# Tuning a minibinder against a YHS domain-containing protein

The surface this binder covers on its target, a YHS domain-containing protein, combines cysteine-bearing loops with a largely nonpolar helical stretch and a flanking arginine.

Target sequence: MSSHDHHHDGHEAQSHPHHHHPAPDAENLVRCPVMPNNLVDPERAEQQGLYRDYEGKRYWFCCAGCGPLWDADPARYAHAA

Starting binder, 89 residues: QMSIDELKKMDTDPEFYKSLEKQIDFLKNLILVIEEKRALEDDIDDIELYDNAINISYQAIENIKNEVKTAKDLKAYGLMIKELKEQVL

The two are predicted to dock like this:
Amino acid sequence: MSSHDHHHDGHEAQSHPHHHHPAPDAENLVRCPVMPNNLVDPERAEQQGLYRDYEGKRYWFCCAGCGPLWDADPARYAHAA
Amino acid sequence: QMSIDELKKMDTDPEFYKSLEKQIDFLKNLILVIEEKRALEDDIDDIELYDNAINISYQAIENIKNEVKTAKDLKAYGLMIKELKEQVL
């Protein structure tokens, strides 16, 4: 994997006002299974590795911290979805 | 208010993963530090990162208070907080 260090970490004087990655697609949002009040763009989540597959279905997370919560009990969060 | 260095090291304390109170205190201090970093930030992507982390920290505080029932739950929240901290500190 050549560039999993995303360029967010060092953007400084050369930053333009434009977003560095695609804007979220409002028609394609899903709820985070760990924090269901938060909507997630699956494409952005996949680019950031913020997802897990469980029982043949993919679940996308709103943040990096959701992975550890999911990993402790995937069935709990998959059921609540 | 805890310093950034204290926050960076707090997750190395084994008691952090066993204490609801330590995790909530950590998140409250993390929010204050992130708000200071956000106020000085000009990059829109980093502002969004900080805003998301603040939102997640508030939700985690409420979830720890309301949904933690076992030592396993509390350890999982400790690991969650560690990931969040490393993303923003």
């Amino acid at each position: 994997m050549s560039s999993h260090d995303h360029h967010h970490d060092g953007h400084e004087a050369q930053s333009h006002p434009h977003h560095h990655h695609p804007a979220p697609d409002a028609e394609n949002l899903v709820r985070c299974p760990v924090m269901p009040n938060n909507l997630v763009d699956p494409e952005r989540a996949e680019q950031q590795g913020l997802y897990r597959d469980y029982e043949g279905k993919r679940y996308w997370f709103c943040c990096a911290g959701c992975g550890p919560l999911w990993d402790a009990d995937p069935a709990r969060y998959a059921h609540a979805a | 208010q805890m310093s950034i260095d204290e926050l960076k090291k707090m997750d190395t304390d084994p008691e952090f993963y066993k204490s609801l109170e330590k995790q909530i205190d950590f998140l409250k201090n993390l929010i204050l530090v992130i708000e200071e970093k956000r106020a000085l930030e000009d990059d829109i992507d980093d502002i969004e990162l900080y805003d998301n982390a603040i939102n997640i920290s508030y939700q985690a505080i409420e979830n720890i208070k309301n949904e933690v029932k076992t030592a396993k739950d509390l350890k999982a929240y400790g690991l969650m907080i560690k990931e969040l901290k490393e993303q923003v500190l």

Helices 4 and 5 of the binder initially face target residues including M35, N38, C63, G65, P68, L69 and R76. All structures and outcomes here are computed predictions about the interface, not measurements. Each candidate adds mutations to the parent, the best design so far, and is compared with it.

## N52M+A76M+L79Y

Binder N52 grazes target C62 and C63, while A76 rests on target L69 and L79 on P68. How does N52M+A76M+L79Y alter the interaction?

The predicted interaction is greatly diminished, with no reliable pose. Larger side chains may crowd a close fit, though no single mutation can be blamed.

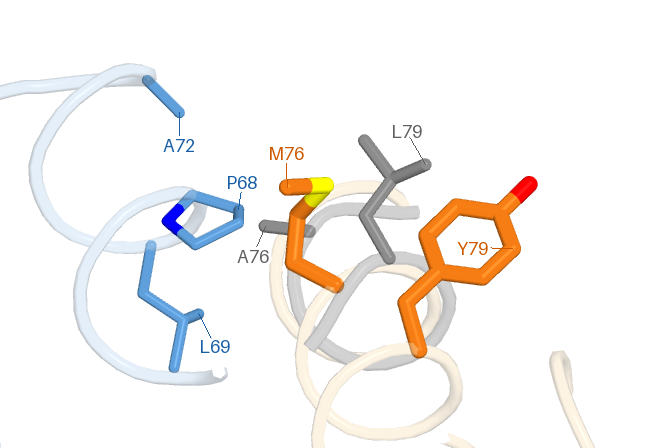
A76M+L79Y near target P68, L69 and A72, with old side chains gray, new ones orange and target residues blue. The close-ups each come from a single predicted structure, whose polar contacts are dashed; the discussion ignores those that don't recur across predictions.

## I56F+M80Q

Binder I56 packs against target M35 and C63, and M80 against G65 and L69. Is I56F+M80Q likely to strengthen binding?

No, it probably weakens it sharply, and no dependable pose emerges. A bulky ring at 56 or a polar amide at 80 could each disturb this nonpolar contact.

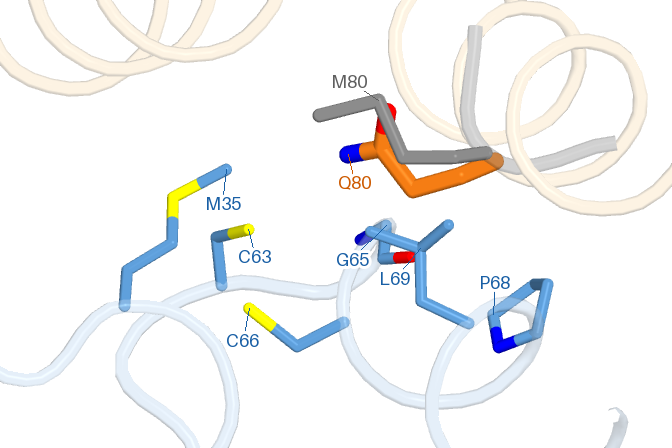
M80Q overlaid on the parent's pose, near target M35, C63, G65, C66, P68 and L69.

## E48R+N55L

Binder E48 brushes target R44, and N55 brushes N38. Is E48R+N55L tolerated without loss of affinity?

No, predicted affinity falls. The binder shifts, with L55 meeting target N38, D45 forming a salt bridge with R44, and E83 and Q87 reaching A64. However, the new R48 sits near target R44, and repulsion may outweigh those gains.

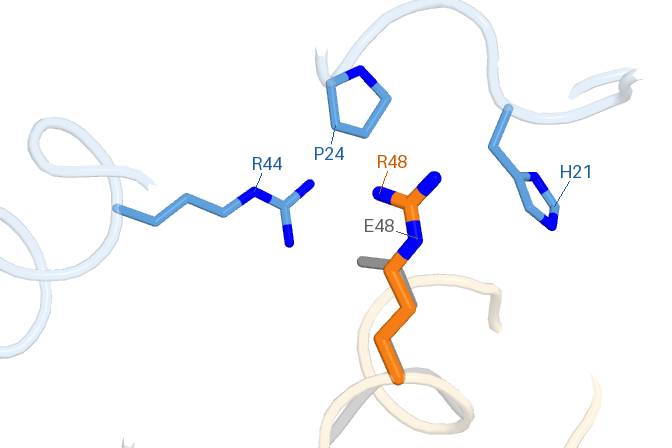
E48R near target H21, P24 and R44, with the parent overlaid on the candidate's pose.

## E15S+M80F+E83A

Binder E15 has no lasting target contact, M80 lies on target G65 and L69, and E83 on P68. Should I prioritize E15S+M80F+E83A?

Yes, predicted binding rises, and this candidate becomes the parent. In a shifted pose, F80 spans target M35, C63, G65, C66 and L69, A83 meets A64, and S15 stays clear. The flat ring plausibly covers the surface that glycine leaves open, while alanine removes a charge beside it. Their contributions are not separated.

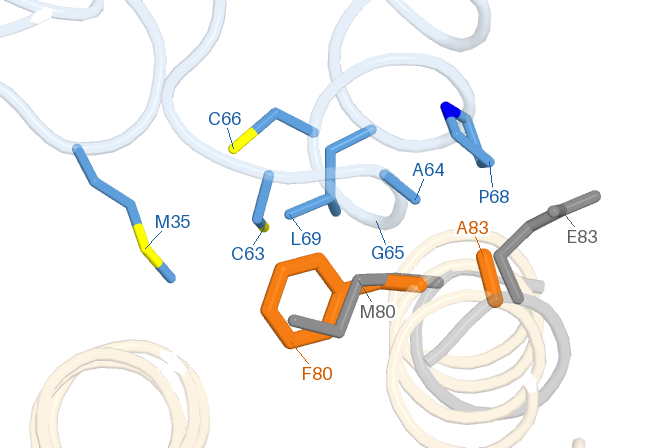
M80F+E83A near target M35, C63, A64, G65, C66, P68 and L69.

## E67W+Y77F

Binder E67 forms a salt bridge with target R76, and binder Y77 leans on target L69. What does E67W+Y77F do to the interaction?

It is predicted to suffer badly, leaving no trustworthy pose. Tryptophan cannot supply the salt bridge and phenylalanine lacks tyrosine's hydroxyl, so either loss may matter.

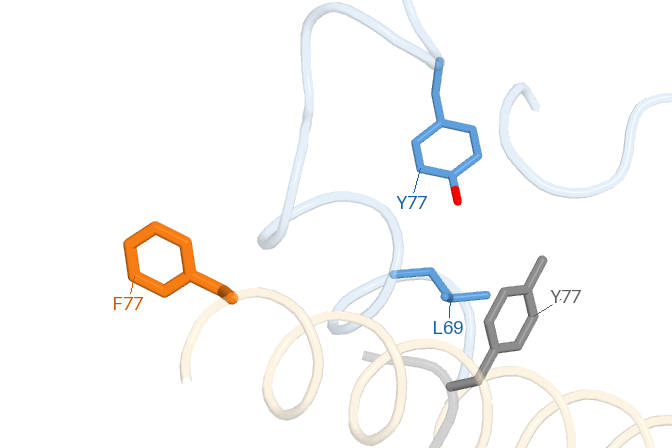
Binder Y77F overlaid on the parent's pose, near the target's L69 and its own Y77.

## I56F+D73E

Binder I56 now contacts target M35, C62 and C63, while D73 only skims R76. Is I56F+D73E likely to strengthen binding?

No, it probably weakens it greatly. F56 touches target M35 and N38 but leaves the cysteines, and E73 grazes A72. As the pose shifts, binder A76 gains L69, but N52 loses its hydrogen bond to the target's C62 backbone. The ring may be too large for isoleucine's place.

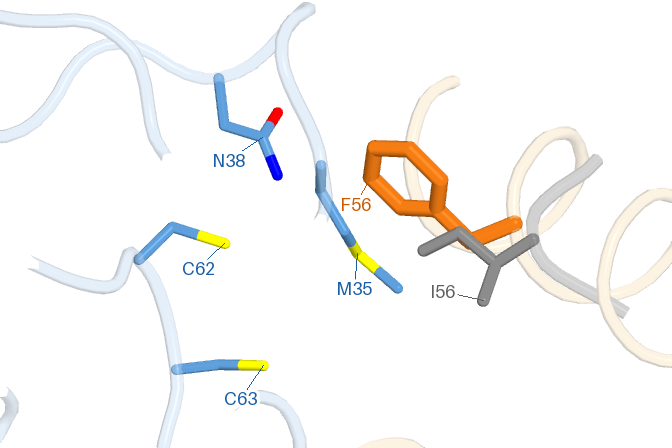
I56F near target M35, N38, C62 and C63.

## K28Y+K85Y

Neither binder K28, in helix 3, nor K85, in helix 5, keeps contact with the target. Is K28Y+K85Y tolerated without loss of affinity?

Yes, predicted affinity even improves, and both mutations carry forward. Neither tyrosine settles against the target, but binder Q87 gains a hydrogen bond to the backbone of target A64. The effect seems indirect, and the contacts do not reveal its cause.

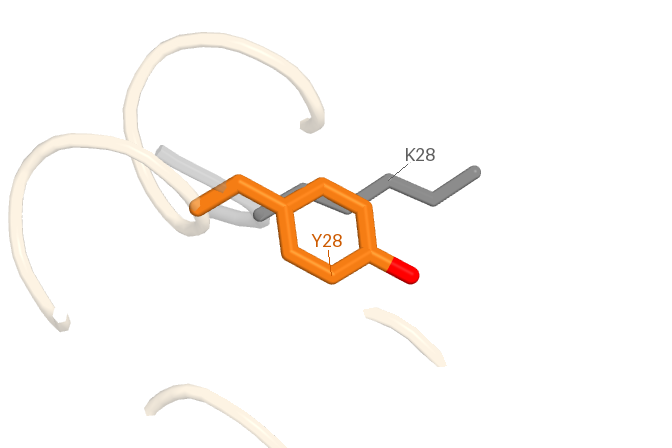
K28Y, with no target residue close enough to draw.

## D73H+A76L+A83G

Binder D73 skims target R76, A76 lightly touches L69 and A72, and A83 sits on A64. Should I prioritize D73H+A76L+A83G?

No, predicted binding falls steeply. L76 packs against target A72 and Q87 gains C63, but H73 makes no stable contact and G83 only grazes A64 and G65. Binder E48 loses a salt bridge with target R44, and N52 and K72 lose hydrogen bonds to the target backbone. Leucine may push the surfaces apart, while glycine may loosen the helix.

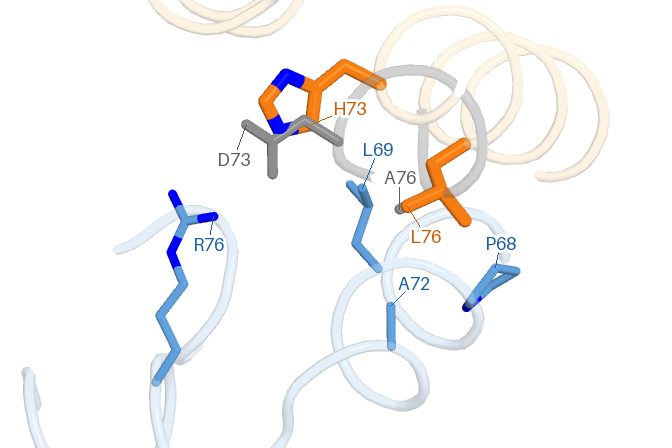
D73H+A76L near target P68, L69, A72 and R76.

## Y77W+F80L

Binder Y77 rests on target L69, and F80 covers the patch around G65. How does Y77W+F80L change the interaction?

The modelled interaction is far weaker, with no convincing pose. Both replacements are hydrophobic, which suggests that shape matters too: leucine covers less than phenylalanine, and tryptophan needs more room than tyrosine.

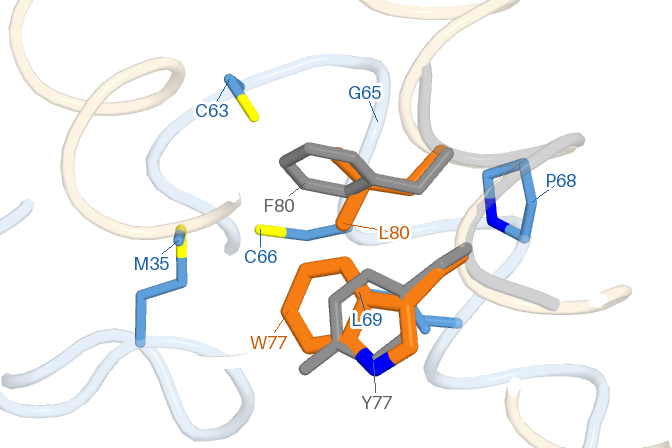
Y77W+F80L overlaid on the parent's pose, near target M35, C63, G65, C66, P68 and L69.

## A76G+L79F+A83K

Binder A76 brushes target L69 and A72, L79 packs against P68, and A83 against A64. Is A76G+L79F+A83K likely to strengthen binding?

No, it probably weakens it severely. The binder docks differently, with G76 grazing target G65, F79 off the target, and K83 against M35 and C63. Lysine may not fit where alanine sat, although the other mutations could also displace the helix.

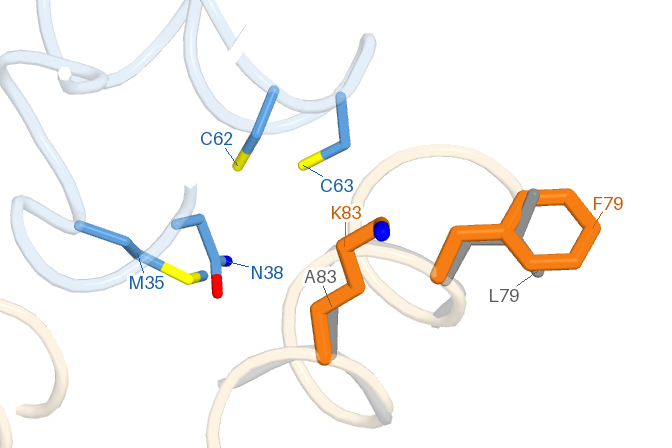
L79F+A83K near target M35, N38, C62 and C63, with the parent overlaid on the candidate's pose.

## L79T+F80P

Binder L79 meets target P68, beside F80 on the nonpolar patch. Is L79T+F80P tolerated without loss of affinity?

No, predicted affinity drops heavily, and the pose becomes unreliable. Both side chains shrink, and proline probably disrupts helix 5 because it cannot donate a backbone hydrogen bond.

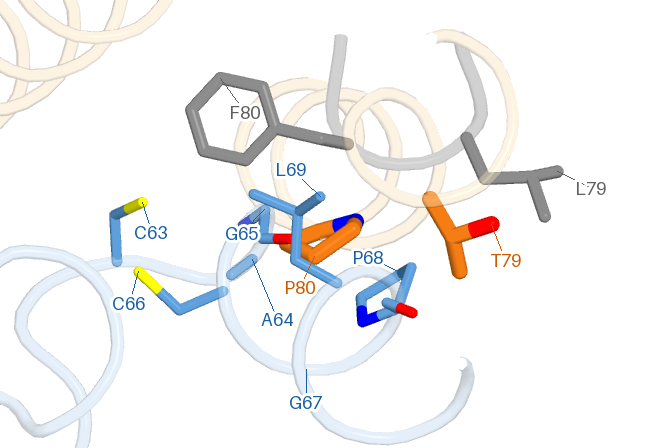
L79T+F80P overlaid on the parent's pose, near target residues C63 through L69.

## D25S+N52K

Binder D25 lies off the interface, while N52 hydrogen-bonds to the backbone of target C62. Should I prioritize D25S+N52K?

Yes, binding is expected to rise, and this becomes the parent. K52 keeps the hydrogen bond and also packs against C62, though binder N55 loses its hydrogen bond to target N38. Lysine's long carbon chain and terminal donor plausibly serve both roles. S25 stays off the target, but its contribution cannot be excluded.

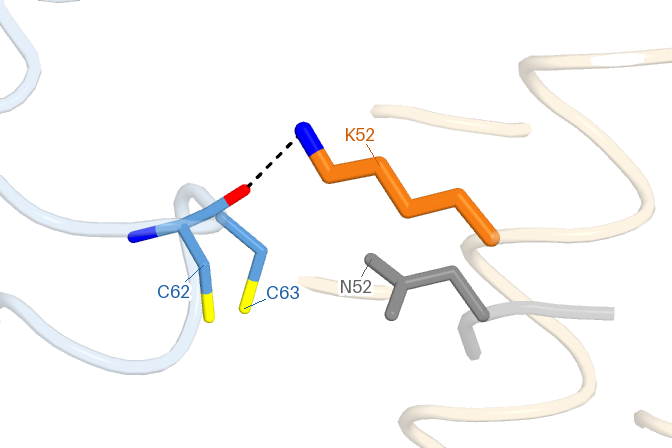
N52K near target C62 and C63.

## L20I+E21I

Binder L20 and E21, in helix 3, have no persistent target contacts. How does L20I+E21I alter the interaction?

The predicted interaction is diminished. Neither isoleucine engages the target, so contacts offer no explanation. Adjacent beta-branched residues may suit the helix less well.

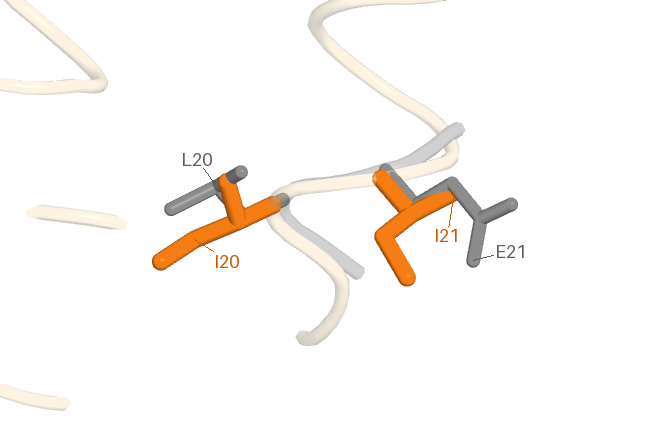
L20I+E21I, with no target residue close enough to draw.

## D11H+E21I+L74A

Binder D11 in helix 1, E21 in helix 3 and L74 in helix 5 all lack steady target contacts. Is D11H+E21I+L74A likely to strengthen binding?

No, it probably weakens it drastically, and no credible pose remains. One possibility is that L74 supports helix 5 within the binder, a job alanine is too small to do.

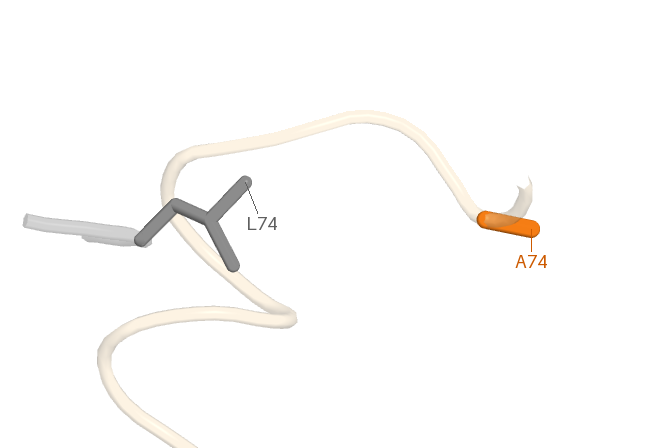
L74A overlaid on the parent's pose, with no target residue close enough to draw.

## F80N+L84M

Binder F80 spans the patch from target M35 to L69, and L84 touches C63. Is F80N+L84M tolerated without loss of affinity?

No, the predicted loss is large, with no reliable docking. Small, polar asparagine is the likelier cause, since it cannot reproduce the ring's coverage, but L84M is not tested alone.

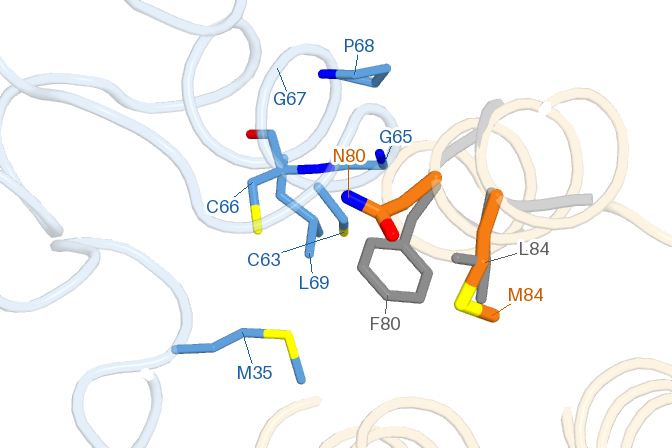
F80N+L84M overlaid on the parent's pose, near target M35, C63 and G65 through L69.

## F26Y+I56N+E86K

Binder I56 packs against target M35, C62 and C63, while F26 and E86 have no regular contacts. Should I prioritize F26Y+I56N+E86K?

No, predicted binding falls a long way. N56 keeps target M35 and hydrogen-bonds to N38, but leaves the cysteines. Binder A76 gains L69, yet Q59 loses its bond to N38, and F80 loses C63 and C66. With Y26 and K86 still off the target, the likeliest explanation is that a polar residue at 56 unsettles the surrounding packing.

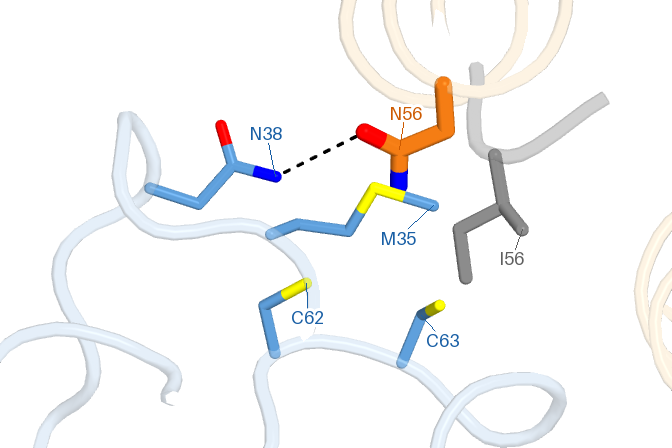
I56N near target M35, N38, C62 and C63.

## D11H+E21I

Binder D11 and E21 both sit outside the interface. What does D11H+E21I do to the interaction?

It leaves the predicted interaction about the same, so the parent stays. Neither new residue engages the target. This implicates L74A in the earlier collapse of D11H+E21I+L74A, and suggests that L20I contributes to the decline with L20I+E21I.

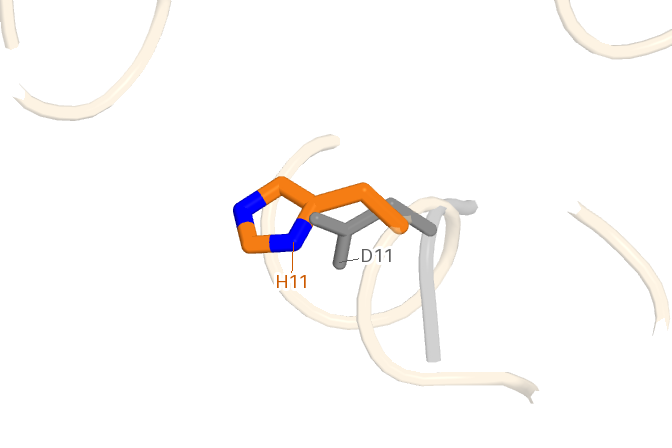
D11H, with no target residue close enough to draw.

## What this target wants from a binder

The best design combines E15S+M80F+E83A, K28Y+K85Y and D25S+N52K. Its predicted interface is confident and far better than the starting one.

Final binder: QMSIDELKKMDTDPSFYKSLEKQISFLYNLILVIEEKRALEDDIDDIELYDKAINISYQAIENIKNEVKTAKDLKAYGLFIKALYEQVL

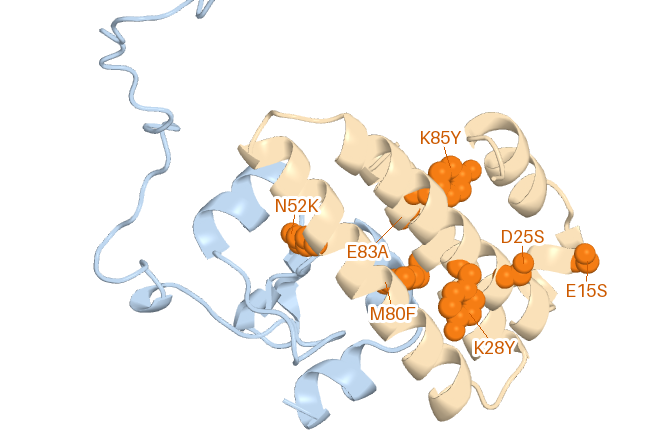
The final complex, with the target pale blue, the binder pale orange and side chains that differ from the start as orange spheres.

The predictions favor a closely fitted nonpolar center. Binder F80 lays an aromatic ring across target M35, C63, G65, C66 and L69, and I56 adds a branched aliphatic group against M35, C62 and C63. Around them, binder Y77 meets target L69, L79 meets P68 and L84 meets C63, while small A83 fits against A64 and P68.

At the rim, they favor polar side chains with specific partners. Binder K52, K72 and Q87 hydrogen-bond to the backbones of target C62, A72 and A64, respectively. Binder Q59 bonds to target N38, and acidic E67 pairs with R76.

They disfavor polar residues, leucine or proline at binder position 80, phenylalanine or asparagine at 56, replacements for A76, L79 or Y77, and a positive charge facing target R44. These cautions come from combined mutations, so individual blame is uncertain. The evidence is more direct for keeping binder L74, which appears to matter without any steady contact with the target.